# Side-chain swaps in a nanobody against a DUF3791 protein

The target is a DUF3791 domain-containing protein from Bacteroidales, and the sequence used may be a single domain of it. The site combines helical surfaces, a loop between helices and the C-terminal tail.

Target sequence: MSEKTEMMADMVKNLAALLTERYSNMTMEEALATVFNSDTYRKVMDSRTHFYHQSPHYVFAFLEEELAKGKFE

Starting nanobody (VHH): QVQLVESGGGLVQAGGSLRLSCAASGFTSSILFIAWFRRAPGKEREFVAAIGVSFGMTFYTDSVKGRFTISRDHAKNTVSLQMNSLRPEDTAVYYCATRNVVTGTSYWGQGTRVTVSA

The predicted pose of the binder on its target:
Amino acid sequence: MSEKTEMMADMVKNLAALLTERYSNMTMEEALATVFNSDTYRKVMDSRTHFYHQSPHYVFAFLEEELAKGKFE
Amino acid sequence: QVQLVESGGGLVQAGGSLRLSCAASGFTSSILFIAWFRRAPGKEREFVAAIGVSFGMTFYTDSVKGRFTISRDHAKNTVSLQMNSLRPEDTAVYYCATRNVVTGTSYWGQGTRVTVSA
Repeated sequence: MSEKTEMMADMVKNLAALLTERYSNMTMEEALATVFNSDTYRKVMDSRTHFYHQSPHYVFAFLEEELAKGKFE
Repeated sequence: QVQLVESGGGLVQAGGSLRLSCAASGFTSSILFIAWFRRAPGKEREFVAAIGVSFGMTFYTDSVKGRFTISRDHAKNTVSLQMNSLRPEDTAVYYCATRNVVTGTSYWGQGTRVTVSA
């Protein structure tokens, strides 16, 4: 597993942990599903964005804004 | 079951104020934000403001910052949108909305009409 892939996986884990910390009724399973379904996740996995290098709190701010403003159908 | 019911729309002159309310119920652990969207005639719905259900964190679209305030009354399970310094371009049907962030399911209220006359 490359260093880049490990950093991406760590970011996903950290985002899910922040969700469960911020929203205490959310399970880790729900938090991971939320992250995996987000556009923020796609940016973390896209090495061109360099999101995987940023602090978890910096990226989390993007995730929360996305969840608040997200595409409603 | 998630239910959202808006009220408080009406006719107001430019520069005036209105307060919209959204009665919200049936939320699960996967509902994190309650949002207001609006749809002007001939346009698509656009995001206006959102508030977090736990910590009350707020977000606003740029055009309403400083004029609109979203707030939540936990005791009454209501979310309010205080709209000050209204402009004719704020004329729209305003919708209360939320989304299950795990499944992606969206929930919409029926809408309340706001008309701002010059």

Every structure here is computed, and every verdict on binding comes from a predicted interface, not from a measurement. Each step makes one swap in the working design, the best variant so far, and is compared with it. Residues are numbered sequentially along each chain, not by an antibody scheme.

## Step 1: M57T

Binder Met57, in CDR2, rests against target Glu64, and the swap replaces it with a small, polar threonine. The variant is a better predicted binder and becomes the working design. Thr57 only grazes target Arg22 and Glu64. A polar side chain may suit these charged neighbours better than methionine, though such light contacts do not establish the reason.

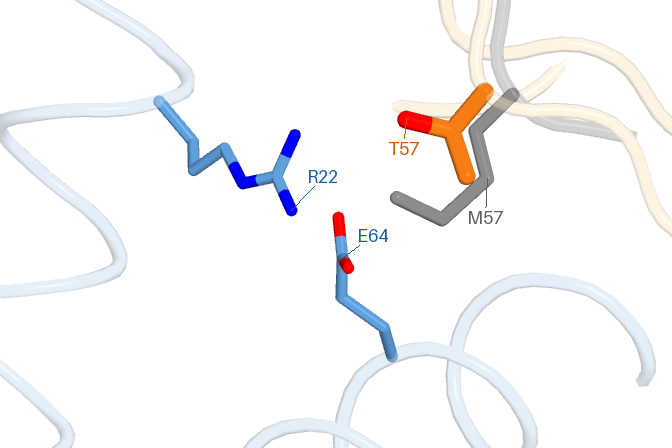
M57T beside target Arg22 and Glu64, with the old side chain gray, the new one orange and target residues blue. Only one of the repeated predictions is pictured each time, with dashes for its possible hydrogen bonds; only those that persist from model to model count as bonds in the text.

## Step 2: S54F

Ser54 in CDR2 lies against target Tyr23 and is exchanged for phenylalanine. The modelled interaction gets weaker, so serine stays. Phe54 still meets Tyr23 but finds no further partner, which suggests that the ring adds bulk and removes a hydroxyl for little return.

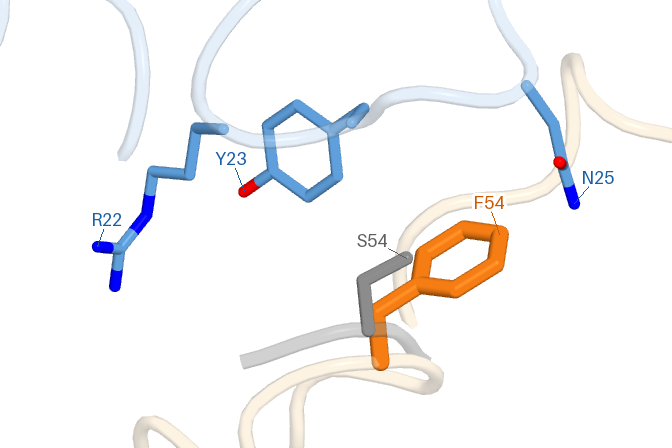
S54F with target Arg22, Tyr23 and Asn25.

## Step 3: F55D

Phe55 in CDR2 leans on target Arg22, and aspartate puts a negative charge in its place. This is predicted to impair binding and is dropped. Asp55 keeps the contact and forms a salt bridge with Arg22, but it also sits near target Glu64. Repulsion between the acids, along with the cost of taking a carboxylate out of water, may outweigh the bridge.

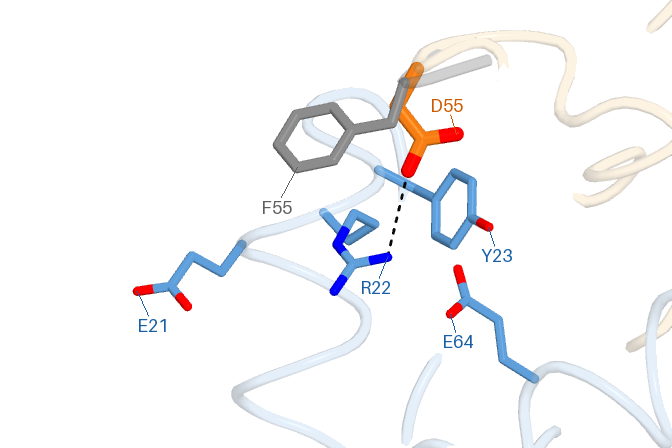
F55D among target Glu21, Arg22, Tyr23 and Glu64.

## Step 4: S106R

Arginine replaces CDR3 Ser106, which touches target Phe72 and hydrogen-bonds to the backbone of target Glu73. The result is a poorer predicted binder, and Ser106 is kept. Arg106 lies against target Lys71 and Phe72 and bonds to the Lys71 backbone instead. Binder Trp108 also loses its bond to the Glu73 backbone, so the long side chain probably disturbs the hold on the end of the target chain.

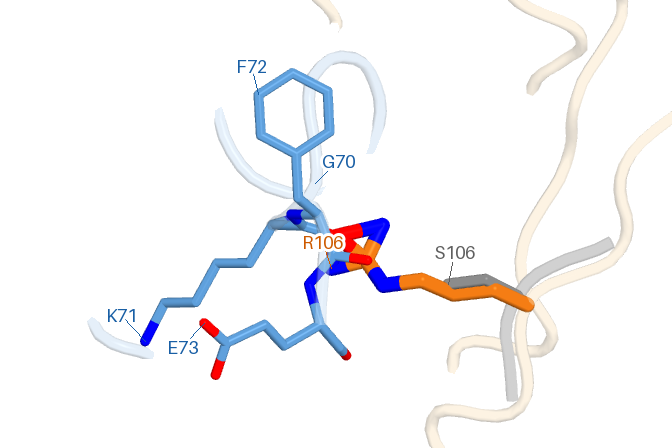
S106R along the target tail, from Gly70 to Glu73.

## Step 5: V101Y

Val101 in CDR3 nestles against target Thr34 and Leu67, and this step tries tyrosine there. The swap is predicted to be harmful and is set aside. Tyr101 reaches target Met26 and hydrogen-bonds to target Glu30, leaving valine's partners behind. The ring is probably too large for the original niche, and its new contacts do not seem to compensate.

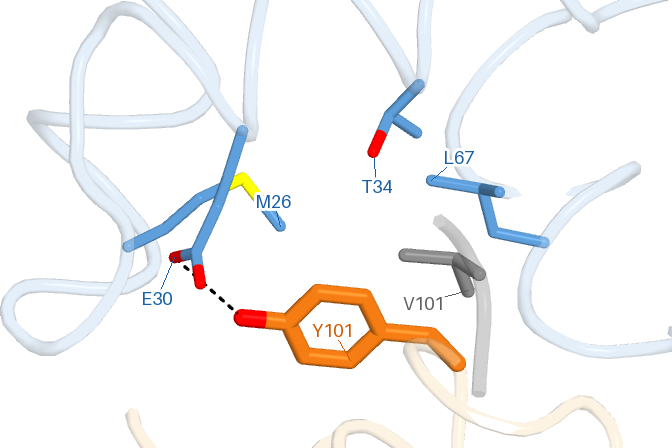
V101Y with target Met26, Glu30, Thr34 and Leu67.

## Step 6: L32Y

Leu32 in CDR1, which sits against target Tyr23 and Met26, becomes tyrosine. The modelled interaction gets much weaker, and leucine stays. The prediction yields no reliable placement of the binder, so new contacts cannot be read. One plausible cause is that a longer, rigid ring with a polar tip does not fit this hydrophobic patch.

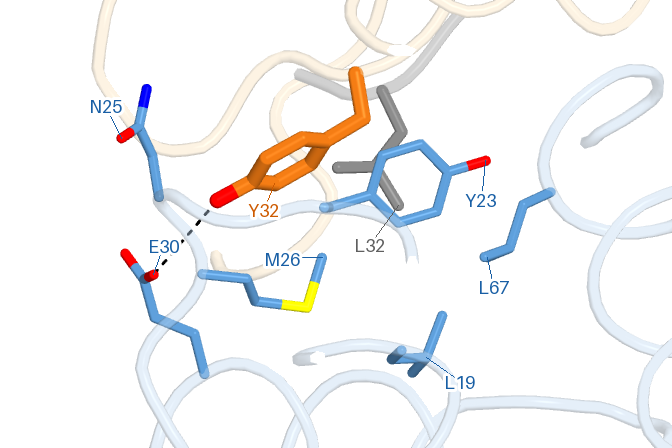
L32Y with target Leu19, Tyr23, Asn25, Met26, Glu30 and Leu67.

## Step 7: T98W

Thr98 in CDR3 makes only glancing contact with target Phe72 and is swapped for tryptophan. This variant is a far poorer predicted binder and is discarded. Its bound arrangement is too uncertain to interpret. Losing so light a contact hardly explains the result, and the bulky indole may instead upset the shape of CDR3.

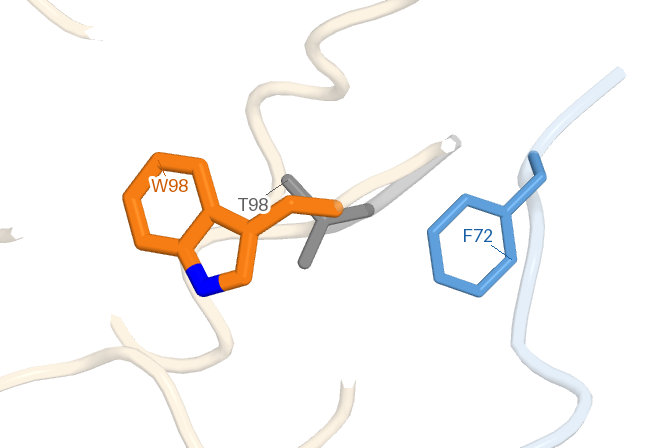
T98W near target Phe72.

## Step 8: F33W

Phe33 in CDR1 presses on target Leu67 and Ala68, and tryptophan offers a larger aromatic surface. The swap is predicted to impair binding severely, so Phe33 remains. No trustworthy model of the complex emerges. The space against this target helix may be too tight for the fused rings.

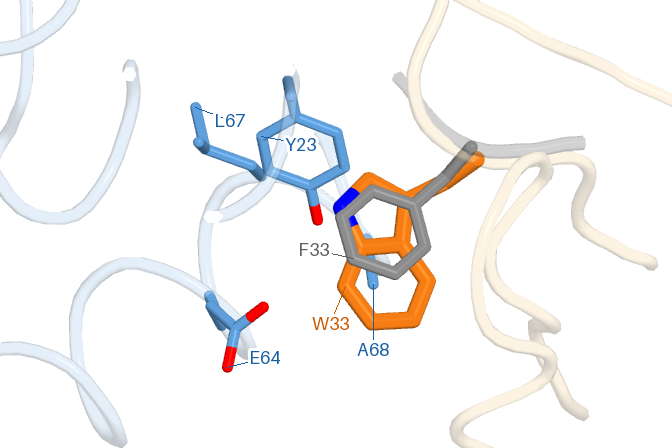
F33W with target Tyr23, Glu64, Leu67 and Ala68.

## Step 9: F59W

The same exchange is made at CDR2 Phe59, which lies across target Glu64, Glu65 and Ala68. Predicted binding weakens, and the working design is unchanged. Trp59 touches the same residues, so the contacts do not explain the loss. Phenylalanine may simply match the helix surface more closely.

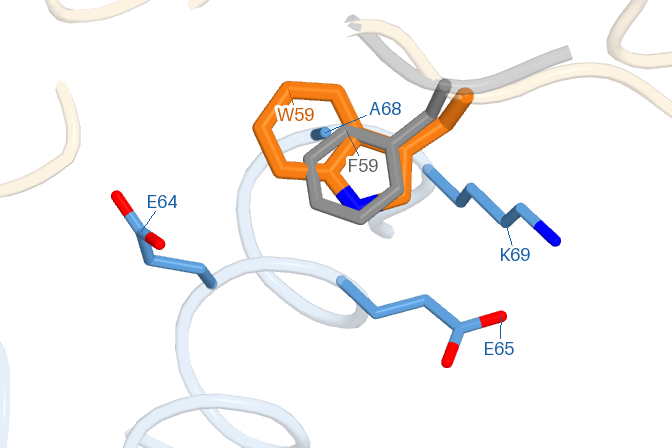
F59W with target Glu64, Glu65, Ala68 and Lys69.

## Step 10: A35T

Ala35 in CDR1 only just reaches target Ala68, and threonine extends it with a hydroxyl and a methyl group. This is predicted to improve binding, and A35T joins M57T in the working design. Thr35 hydrogen-bonds to the backbone of Ala68. The gain likely comes from giving that backbone a polar partner with little added bulk.

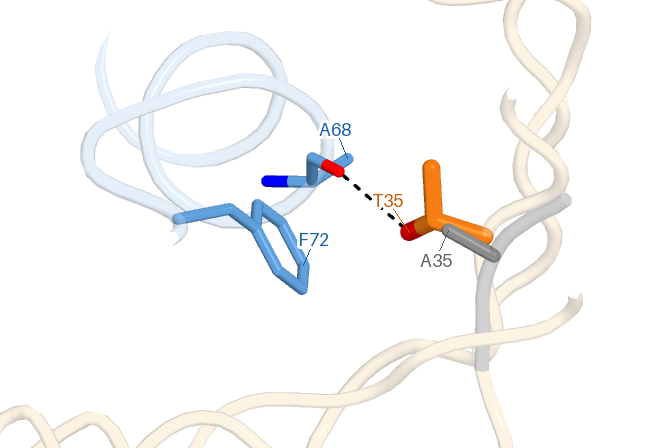
A35T with target Ala68 and Phe72.

## Step 11: T98M

Binder Thr98, still at the fringe of target Phe72, now becomes methionine. The swap is predicted to be harmless but brings no clear gain, so threonine stays. Met98 makes similarly faint contact, while binder Arg99 gains a hydrogen bond to the backbone of target Lys71. A flexible chain can probably find room here that the rigid tryptophan cannot.

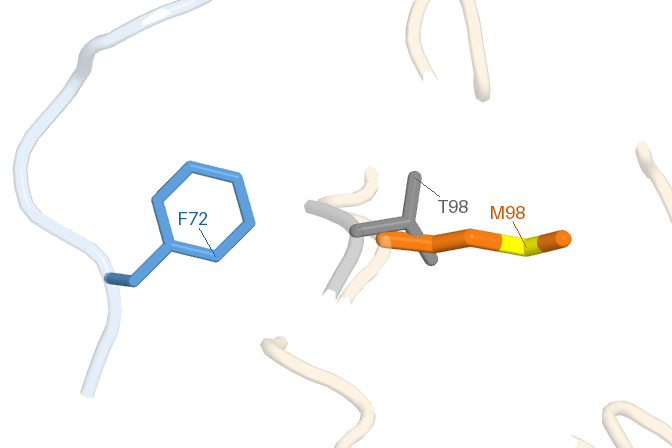
T98M near target Phe72.

## Step 12: F59N

Asparagine takes the place of binder Phe59, whose ring covers target Glu64, Glu65 and Ala68. The modelled interaction gets weaker, and the swap is not kept. Asn59 merely brushes Glu65 and Ala68, although binder Ala50 now meets Ala68. Together with F59W, this suggests that the position needs a broad surface of about phenylalanine's size.

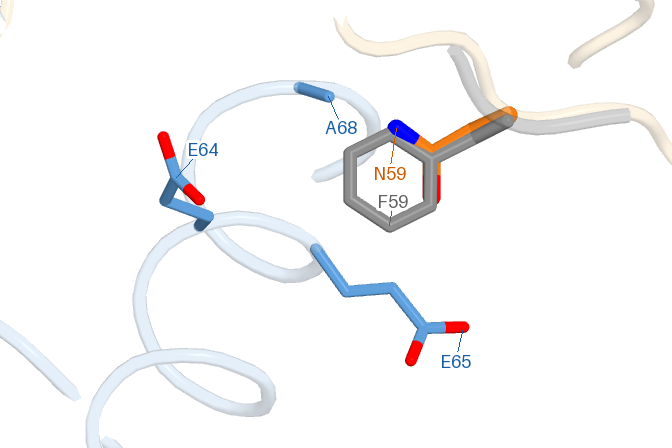
F59N with target Glu64, Glu65 and Ala68.

## Step 13: F55S

Binder Phe55, resting on target Arg22, is cut down to serine. The variant is a better predicted binder, and F55S is carried forward. Ser55 touches target Arg22 and Tyr23 and hydrogen-bonds to the latter.

Nearby, binder Ser54 gives up its contact with Tyr23 and bonds to the Arg22 backbone. Binder Phe33 now reaches Tyr23, and binder Thr57 settles against target Glu64. A small, neutral side chain seems to let CDR2 seat more closely, without the charge that aspartate brings near Glu64.

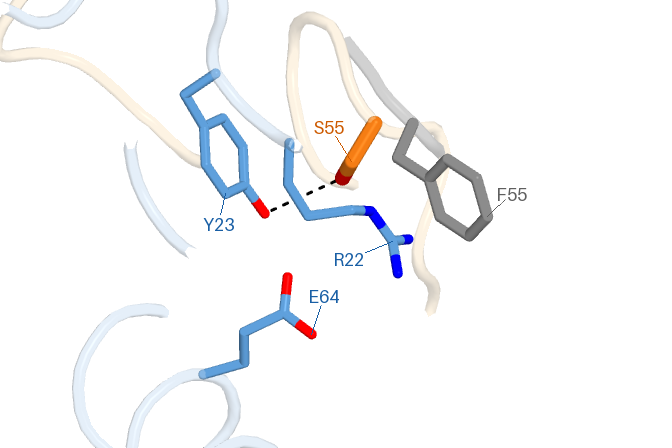
F55S with target Arg22, Tyr23 and Glu64.

## Step 14: F33I

Binder Phe33 now contacts target Tyr23, Glu64, Leu67 and Ala68, and the swap trades its ring for branched isoleucine. The change is predicted to be very harmful and is rejected. The binder cannot be placed with confidence. Isoleucine is also hydrophobic, so the missing property is probably the ring's reach or flat shape.

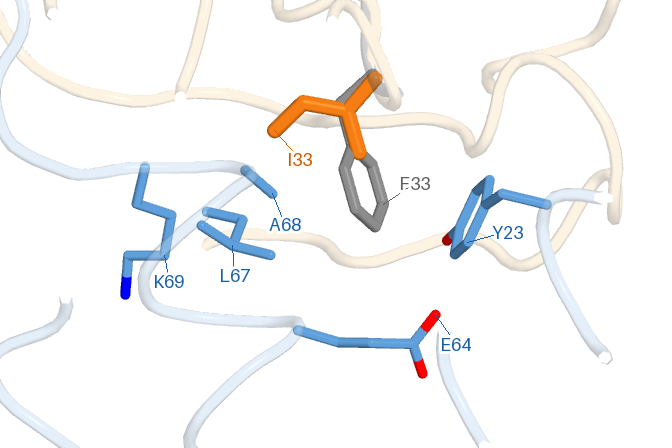
F33I laid onto the earlier design's pose, with target Tyr23, Glu64, Leu67, Ala68 and Lys69.

## Step 15: F33L

Leucine, which branches farther from the backbone, is tried in place of binder Phe33 amid those same target residues. It gives a much poorer predicted binder, and phenylalanine stays. Leu33 keeps target Leu67 and Ala68 but loses Tyr23 and Glu64, and a new hydrogen bond from binder Ser55 to Glu64 does not rescue it. With larger and smaller replacements all faring badly, the position appears to demand a close match in shape.

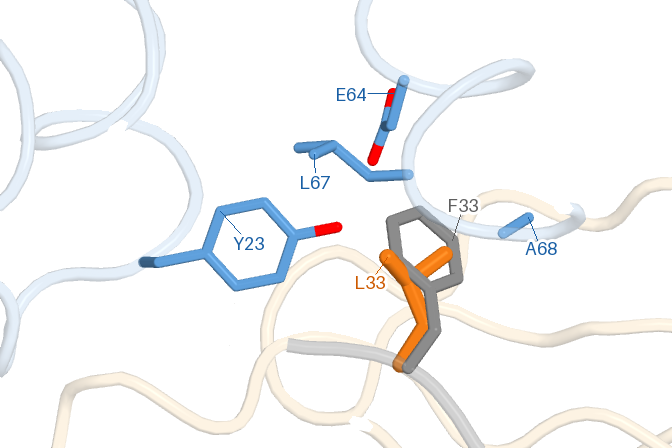
F33L with target Tyr23, Glu64, Leu67 and Ala68.

## Step 16: T57K

In the working design, Thr57 hydrogen-bonds to target Arg22 and lies against target Glu64. Swapping it for lysine leaves predicted binding about the same, so threonine is retained. Lys57 only skims Glu64, with no salt bridge, and binder Ser55 loses its contact with Arg22. The contacts do not explain the unchanged outcome, though it fits the idea that polarity matters more than size here.

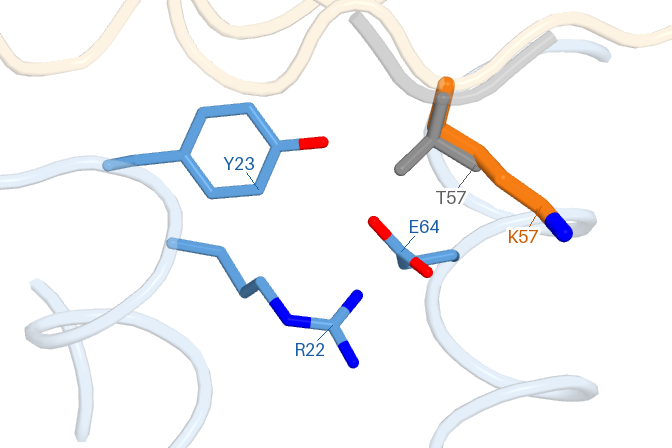
T57K with target Arg22, Tyr23 and Glu64.

## Step 17: V101T

Binder Val101, against target Thr34 and Leu67, becomes threonine, which has a similar shape but carries a hydroxyl. The modelled interaction holds steady, and the working design keeps valine. Thr101 retains both partners and hydrogen-bonds to Thr34, while its backbone bonds to target Asn37.

Binder Val102 gains a contact with target Ala33 and bonds to Asn37 through its own backbone. However, binder Ser30 loses its bond to target Glu30, and binder Thr57 comes away from target Glu64. The gains and losses may cancel, and the contrast with tyrosine suggests that compact shape matters most at position 101.

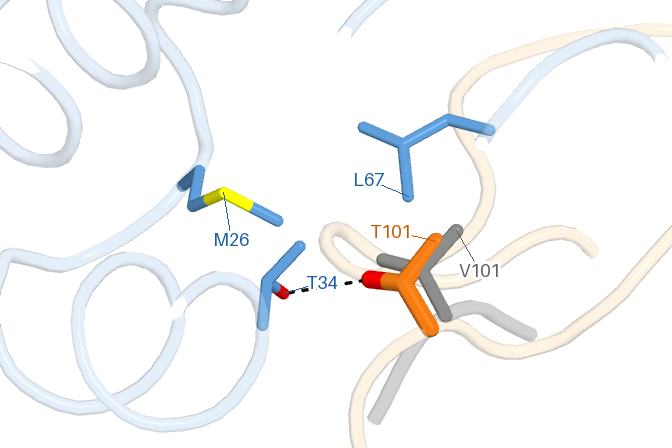
V101T with target Met26, Thr34 and Leu67.

## The final design: M57T, A35T and F55S

The best variant in the series carries M57T, A35T and F55S. It is a far better predicted binder than the start, and its interface is modelled with confidence.

Final sequence: QVQLVESGGGLVQAGGSLRLSCAASGFTSSILFITWFRRAPGKEREFVAAIGVSSGTTFYTDSVKGRFTISRDHAKNTVSLQMNSLRPEDTAVYYCATRNVVTGTSYWGQGTRVTVSA

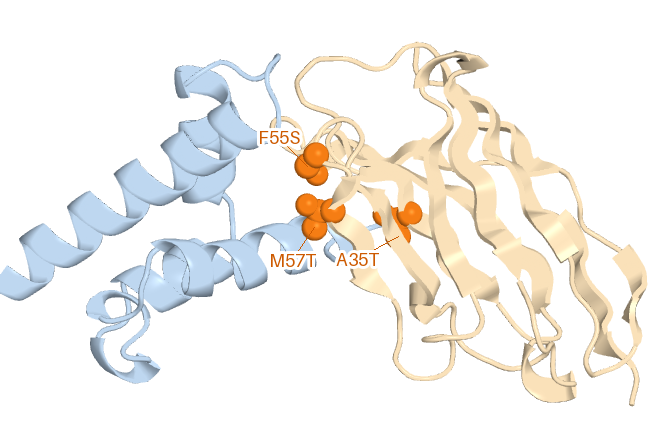
The whole final complex, with the target pale blue, the binder pale orange and the side chains changed by M57T, A35T and F55S as orange spheres.

## What this target wants from a binder

The predictions favor a closely fitted hydrophobic centre. Binder Leu32 sits on target Tyr23 and Met26, while binder Phe33 spans target Tyr23, Glu64, Leu67 and Ala68, and every replacement tried at either position is predicted to be very harmful. Beside them, the models prefer phenylalanine at binder position 59 and a compact, branched valine or threonine at 101.

Around this centre, they favor small, neutral hydrogen-bonding residues on the binder. Thr35 pairs with the backbone of target Ala68, Ser54 with the backbone of target Arg22, and Ser55 with target Tyr23. Binder position 57 does about equally well with threonine or lysine. At the target's tail, binder Ser106 bonds to the Glu73 backbone, and binder Phe37, Ala97, Arg99 and Trp108 surround Phe72, although no swap tests those surrounding residues.

The predictions argue against larger aromatics at binder positions 32, 33, 54, 59, 98 and 101, against removing the ring at 33 or 59, and against aspartate at 55 or arginine at 106. An added salt bridge or hydrogen bond does not by itself improve predicted binding, and it is most promising where the existing fit survives and no like charge lies nearby.